# Nanobody design against Mvol_0252

The target is the UPF0235 protein Mvol_0252 from *Methanococcus voltae*.

Target sequence: MSKSAELTKLLDEVVKEASNGVYVNIDVSTNAKKNEIGKINEWRKRLEIRIKQQPVEGKANKAILKFIKSELNLKTDVEIATGSTNSQKTLFFKDLDKNTILKKLNLLNSID

Starting nanobody: EVQLVESGGGLVQAGGSLRLSCVASGITIKNLWMAWYRQPPGNERDWVATILFQNTHYADSVKGRFTVSRDNAKNTLYLQMNSLEPEDTATYYCWDHVNKIWGQGTLVTVSS

Computed backbone of the complex, before any changes:
Amino acid sequence: MSKSAELTKLLDEVVKEASNGVYVNIDVSTNAKKNEIGKINEWRKRLEIRIKQQPVEGKANKAILKFIKSELNLKTDVEIATGSTNSQKTLFFKDLDKNTILKKLNLLNSID
Amino acid sequence: EVQLVESGGGLVQAGGSLRLSCVASGITIKNLWMAWYRQPPGNERDWVATILFQNTHYADSVKGRFTVSRDNAKNTLYLQMNSLEPEDTATYYCWDHVNKIWGQGTLVTVSS
Repeated sequence: MSKSAELTKLLDEVVKEASNGVYVNIDVSTNAKKNEIGKINEWRKRLEIRIKQQPVEGKANKAILKFIKSELNLKTDVEIATGSTNSQKTLFFKDLDKNTILKKLNLLNSID
Repeated sequence: EVQLVESGGGLVQAGGSLRLSCVASGITIKNLWMAWYRQPPGNERDWVATILFQNTHYADSVKGRFTVSRDNAKNTLYLQMNSLEPEDTATYYCWDHVNKIWGQGTLVTVSS
């Protein structure tokens, strides 16, 4: 399997389309120097999200959701579908499709 | 108009180092799935390195000697090449995997 095919398969494990939205599997790092998208953990098949906030009482969760909404320039709120108390979380993007999320991540061209 | 412009190639003795740059215009390279390829004289283009988010991957022949990176503020992809060998002689190309765009290439010649 080519490197390109391997990375495509990895992305398909991280970003999953559902009937009414898109799930994105993430791994959260707190106490970071800045808010940013990090690496894909190729073993766990999760995209690292780095957040400056400390891992206290949902502050990290609020920071993650605010960061992702802003980073992807979304009009609607992002939800935490699973893992609200866990570094390994799944985000849900209601009423969006996979291609829209990939375009906003700069992973799919938007030119017809 | 989307363009990738490589620079930094030249003549270098075996054991030397060079840093190639690929300046992008008309697109933002943040998170973008990009790669470096090289075409030795009289041969096909060979994959060298890939970057996707902050994940990097390397061909076995360059692993440990070459480092791919990017500077989002300068919208520039880099290839740091250390411990150069005559077999590294090639035209090096920047590749935007998402938009399927090649740069024009920069020639690296490594003398023994």

The site combines a hydrophobic patch (Leu7, Leu11, Ile37, Ile40, Leu47, Leu105, Leu107) with polar residues such as Glu42, Glu71 and Asn106. Numbering runs sequentially along each chain, without an antibody scheme. All structures and effects on binding are computed estimates, untested by experiment. Each change is made on the template, the best design so far, and compared with it.

## Step 1: F53T

Binder Phe53, in CDR2, packs against the target's Ile37, Ile40, Leu47, Leu105 and Leu107. With threonine there, the design comes out far behind in the prediction. No reliable binding arrangement emerges, probably because a small, polar side chain cannot fill this hydrophobic pocket.

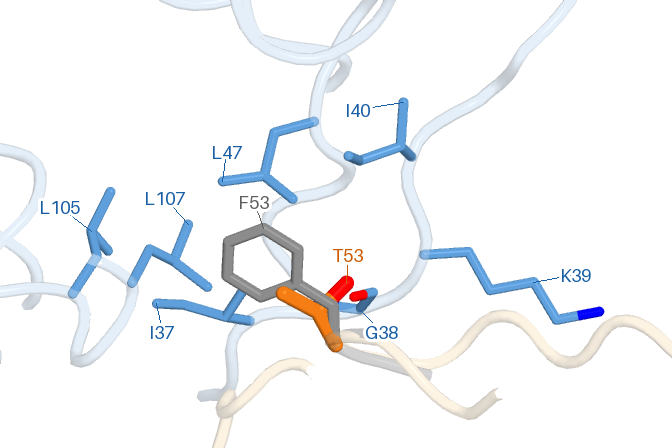
F53T on the template's pose near target Ile37, Ile40 and Leu107, with the old side chain gray, the new one orange and target residues blue. In every panel, a dashed line is a polar contact in that particular model; the text follows the consensus of the predictions, so the two can differ.

## Step 2: I29T

Ile29, in CDR1, only grazes the target's Asn106. The threonine variant ranks worse. Thr29 makes no lasting contact, binder Thr28 and Lys30 lose their backbone hydrogen bonds to Asn106, and Lys30 loses its salt bridge to target Glu71. New packing by binder Thr50 and Leu52 does not compensate. Isoleucine may support the loop's shape, keeping its neighbors in place.

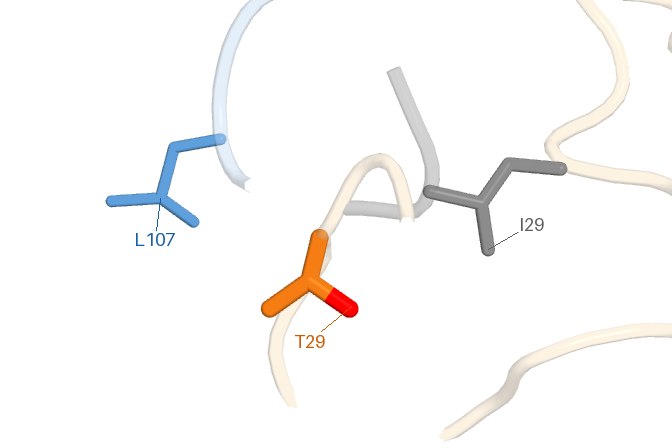
I29T near target Leu107, with the old binder laid onto the new pose.

## Step 3: L32R

Leu32, also in CDR1, rests against target Asn106. Arginine improves the modelled interface greatly, and L32R enters the template. Arg32 keeps the packing and adds a hydrogen bond to Asn106, while binder Thr28 gains one to Asn106 and binder Asn99 to target Asn109. A long side chain with a polar tip seems to suit these amides better than leucine, which cannot bond to them.

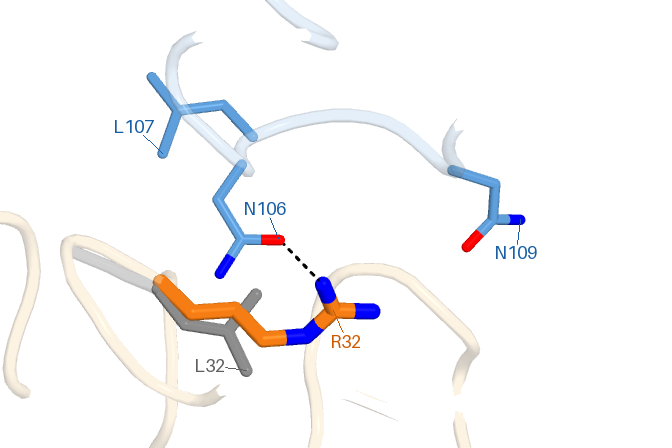
L32R with target Asn106, Leu107 and Asn109.

## Step 4: N55H

Asn55, in CDR2, lies against the target's Lys39 and Ile40 and hydrogen-bonds to the Ile40 backbone and to Glu42. The histidine variant ranks far worse. Its placement is uncertain, and the larger ring may be unable to reproduce the amide's bonding geometry.

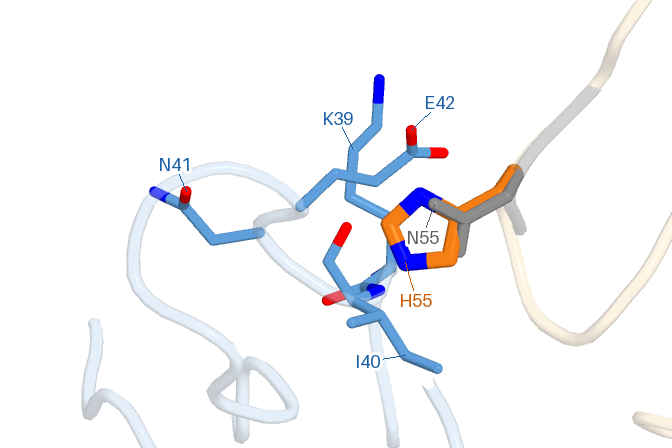
N55H on the template's pose, with target Lys39, Ile40 and Glu42.

## Step 5: H57D

His57, in CDR2, packs on the target's Lys3 and Leu7 and hydrogen-bonds to Glu42. With aspartate, the modelled interface deteriorates sharply. No dependable pose is found. The change removes the packing ring and would put a negative charge beside Glu42, and either could be responsible.

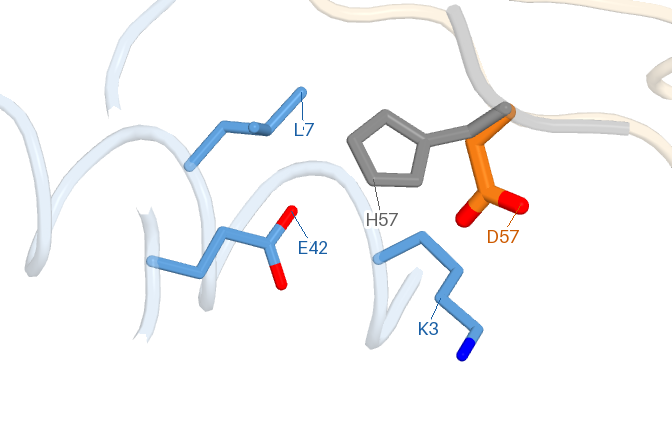
H57D with target Lys3, Leu7 and Glu42.

## Step 6: R32N

The template's Arg32 packs against target Asn106 and hydrogen-bonds to it. Asparagine comes out far behind in the prediction, without a trustworthy pose. Polarity alone appears insufficient, and the shorter side chain may lack the reach to make arginine's contacts.

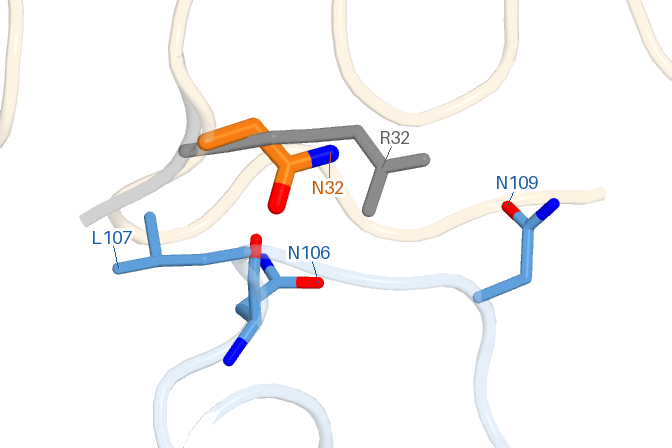
R32N on the template's pose, with target Asn106, Leu107 and Asn109.

## Step 7: N55E

Glutamate replaces binder Asn55, which bonds to the target's Ile40 backbone and Glu42. The design ranks far worse, and its position on the target is unresolved. Glutamate is longer, has no side-chain hydrogen to donate and would probably repel Glu42.

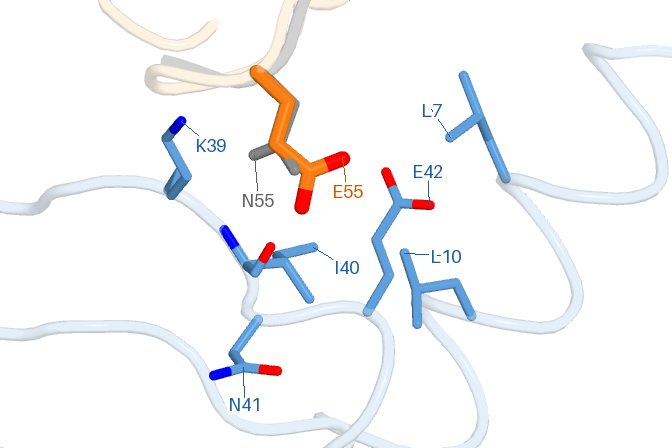
N55E on the template's pose, with target Lys39, Ile40 and Glu42.

## Step 8: F53Y

Tyrosine adds a hydroxyl to binder Phe53, the ring in the pocket around target Ile37 and Leu47. The modelled interface deteriorates badly. Tyr53 keeps the same packing partners and even bonds to the backbone of target Leu105, and binder Leu52 gains contact with Ile40. However, binder Gln54 loses its hydrogen bond to the Ile37 backbone, as does Thr28 to Asn106. Accommodating the hydroxyl may shift the binder at a cost the new bond cannot repay.

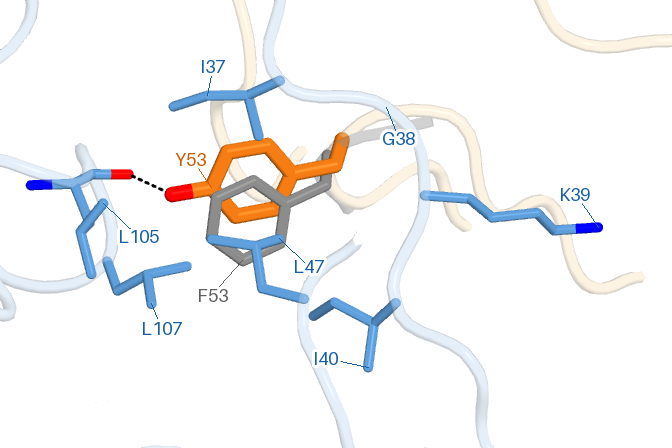
F53Y with target Ile37, Ile40, Leu47, Leu105 and Leu107.

## Step 9: L52F

Leu52, in CDR2, sits against the target's Leu7, Leu11 and Leu107. Phenylalanine ranks worse. The ring keeps Leu7 and reaches Ile40 but gives up Leu11 and Leu107, and binder Trp33 also loses Leu11. A broad, rigid ring probably fits less well among these leucines than an aliphatic chain.

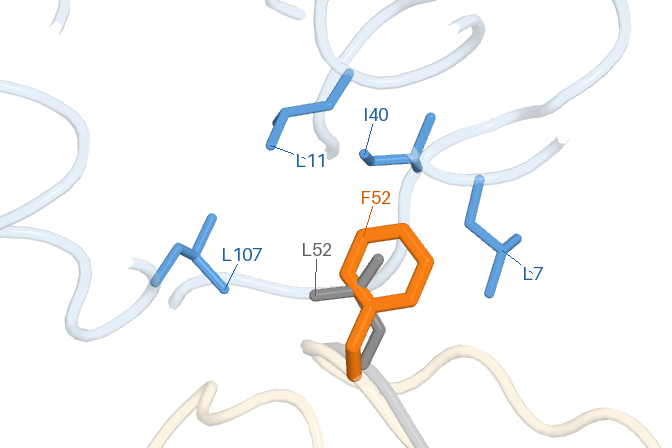
L52F with target Leu7, Leu11, Ile40 and Leu107.

## Step 10: R32E

Glutamate reverses the charge of binder Arg32, the partner of target Asn106. The variant comes out about level in the prediction, and arginine stays. The binder now adopts a different pose, with Glu32 hydrogen-bonding to the side chain and backbone of target Ser19. The tie therefore does not show that glutamate can do arginine's job at Asn106.

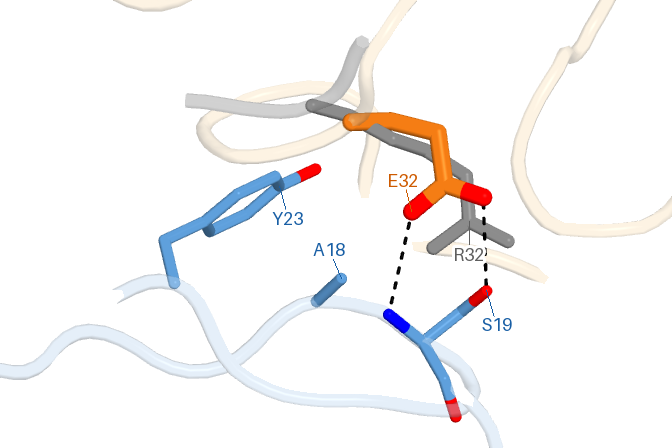
R32E near target Ala18, Ser19 and Tyr23, with the old binder laid onto the new pose.

## Step 11: V98A

Val98, in CDR3, touches the target's Leu107, Leu108 and Asn109. Alanine comes out ahead in the prediction, so V98A joins L32R in the template. Ala98 packs only on Leu108. The contacts do not explain the gain, though a smaller side chain might ease crowding against this target loop.

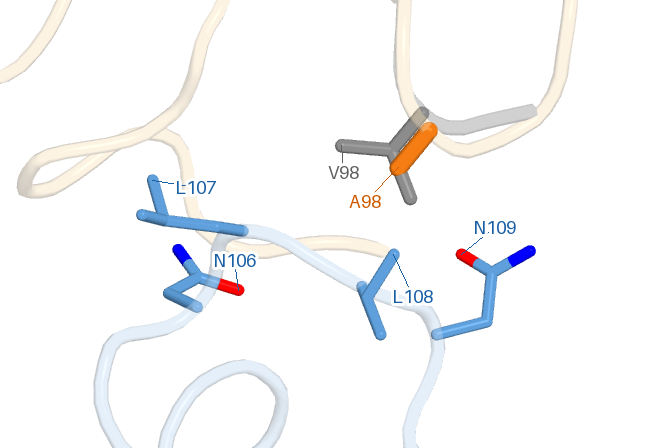
V98A with target Leu107, Leu108 and Asn109.

## Step 12: F53I

Isoleucine takes the place of binder Phe53, whose ring reaches the target's Leu47 and Leu105. This design ranks far worse. Ile53 touches Ile37, Ile40 and Leu107 but misses both Leu47 and Leu105. Binder Thr28, Arg32 and Leu52 also lose interactions with Asn106, Asn109 and Leu11, respectively. The pocket seems to need the ring's size and shape as well as its hydrophobicity.

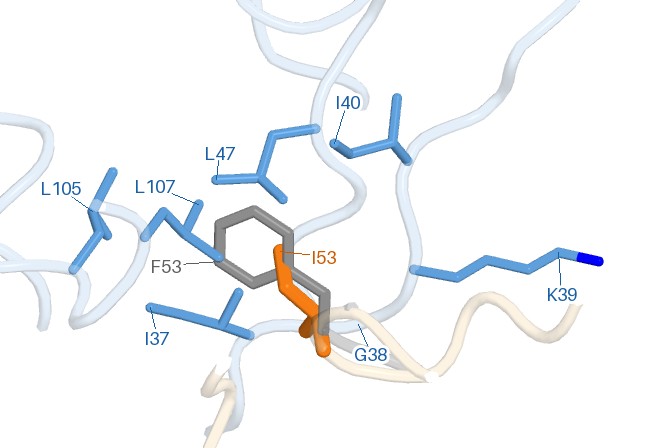
F53I with target Ile37, Ile40, Leu47, Leu105 and Leu107.

## Step 13: I29V

Valine shortens binder Ile29, which lightly brushes target Asn106. The ranking is essentially unchanged, and the template keeps isoleucine. Val29 makes the same faint contact. Since the similarly sized threonine fared worse, nonpolar character probably matters more here than length.

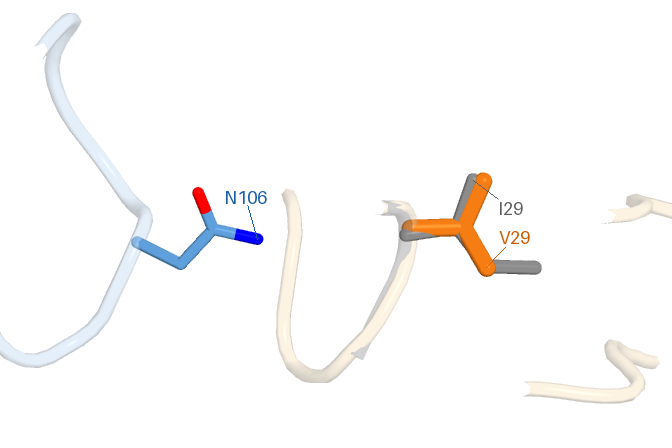
I29V with target Asn106.

## Step 14: L52M

Methionine replaces binder Leu52 beside the target's Leu7, Leu11 and Leu107. The modelled interface neither improves nor deteriorates appreciably, so leucine remains. Met52 preserves these contacts, presumably because its flexible chain adapts where phenylalanine's ring could not.

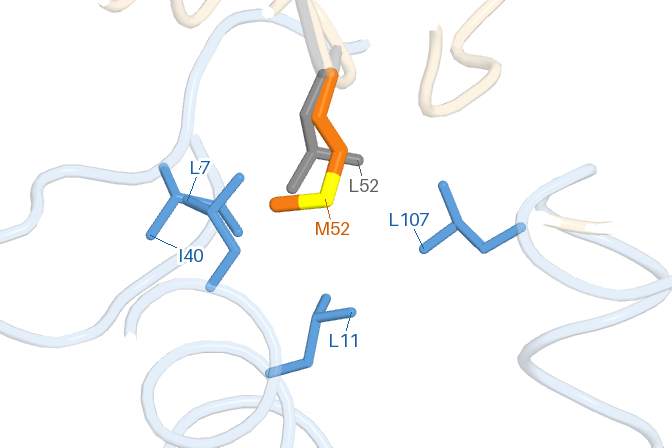
L52M with target Leu7, Leu11, Ile40 and Leu107.

## Step 15: N55E

This change returns on a template that now includes V98A, again removing the amide that bonds to the target's Ile40 backbone and Glu42. Once more it comes out far behind in the prediction, with no settled pose. The likely clash of charges with Glu42 is not rescued by the CDR3 change.

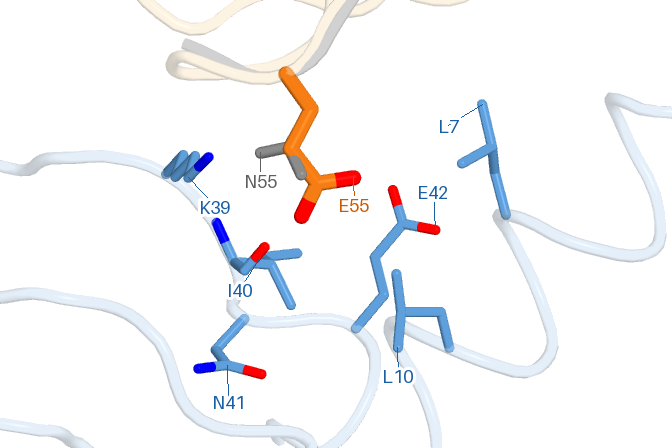
N55E on the updated template's pose, with target Lys39, Ile40 and Glu42.

## Step 16: F53D

Aspartate replaces binder Phe53 among the target's Ile37, Ile40 and neighboring leucines. The variant ranks far worse and cannot be placed reliably. It would leave the pocket underfilled and bury a charge among hydrocarbon side chains, both probably costly.

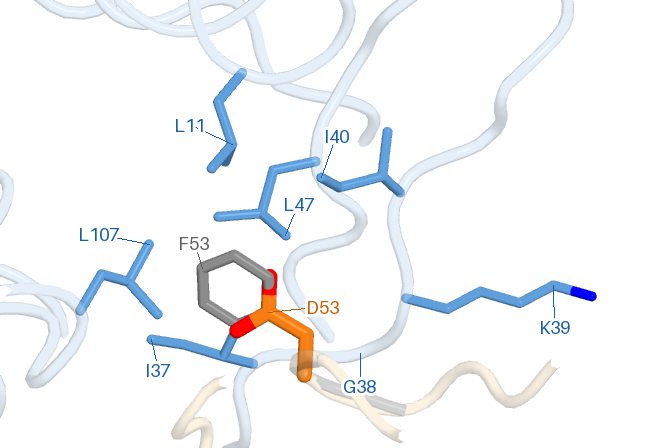
F53D on the template's pose, with target Ile37, Ile40, Leu47 and Leu107.

## Step 17: N31Y

Asn31, in CDR1, makes only glancing contact with the target's Ile37, Leu105 and Leu107. With tyrosine, the modelled interface improves, and N31Y is kept. Tyr31 packs on Ile37, Glu71 and Leu105 and hydrogen-bonds to Glu71. Nearby, binder Thr28 trades its hydrogen bonds to Asn106 for packing, and Arg32 shifts its bond to the Asn106 backbone. Tyrosine probably suits this rim because its ring covers nonpolar surface while its hydroxyl finds an acidic partner.

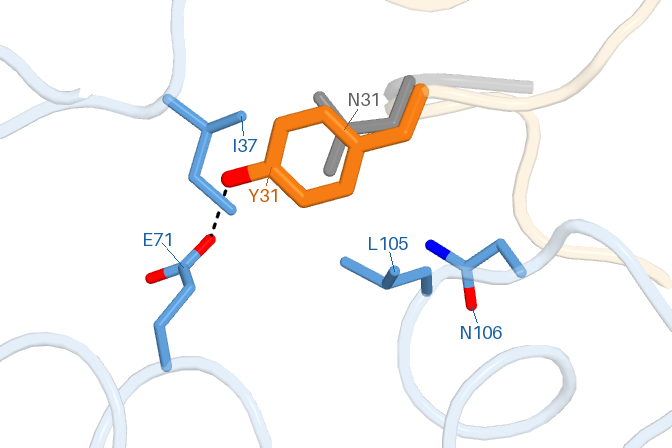
N31Y with target Ile37, Glu71, Leu105 and Asn106.

## The resulting design

The best design carries N31Y/L32R/V98A. It ranks far better than the starting nanobody, and its interface is predicted with confidence.

Final sequence: EVQLVESGGGLVQAGGSLRLSCVASGITIKYRWMAWYRQPPGNERDWVATILFQNTHYADSVKGRFTVSRDNAKNTLYLQMNSLEPEDTATYYCWDHANKIWGQGTLVTVSS

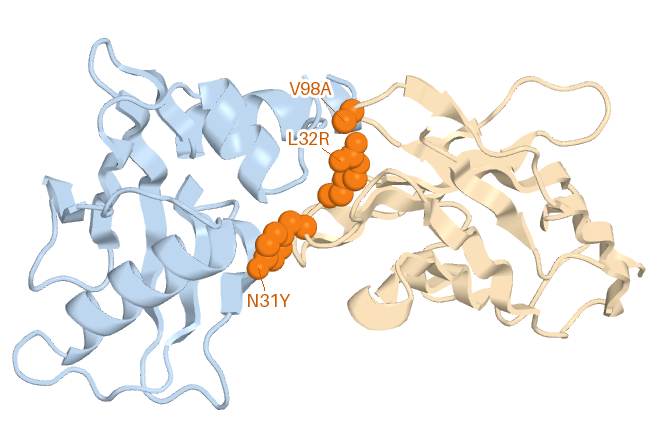
The final complex, with the target pale blue, the binder pale orange and the side chains that differ from the start as orange spheres.

## What this target wants

The predictions favor a CDR2 that combines close hydrophobic fit with precise polar contacts. Phenylalanine at binder position 53 fills the pocket formed by target Ile37, Ile40, Leu47, Leu105 and Leu107, and every replacement tried ranks far worse. Position 52 suits leucine or methionine better than phenylalanine. Asn55 and His57 both bond to target Glu42, and the models disfavor acids at either position, as well as histidine at 55.

In CDR1, the predictions favor tyrosine at 31 for the target's Ile37, Leu105 and Glu71, arginine at 32 for Asn106 and Asn109, and isoleucine or valine at 29. They disfavor threonine at 29 and asparagine at 32. In CDR3, alanine is preferred to valine at 98 despite touching less of the target.

Binder Lys30, Trp33 and Gln54 also contribute to the modelled interface, through a salt bridge to target Glu71, packing on the N-terminal helix, and hydrogen bonds to Glu36, Ile37 and Arg50, respectively. They were never varied, so their preferences remain unknown.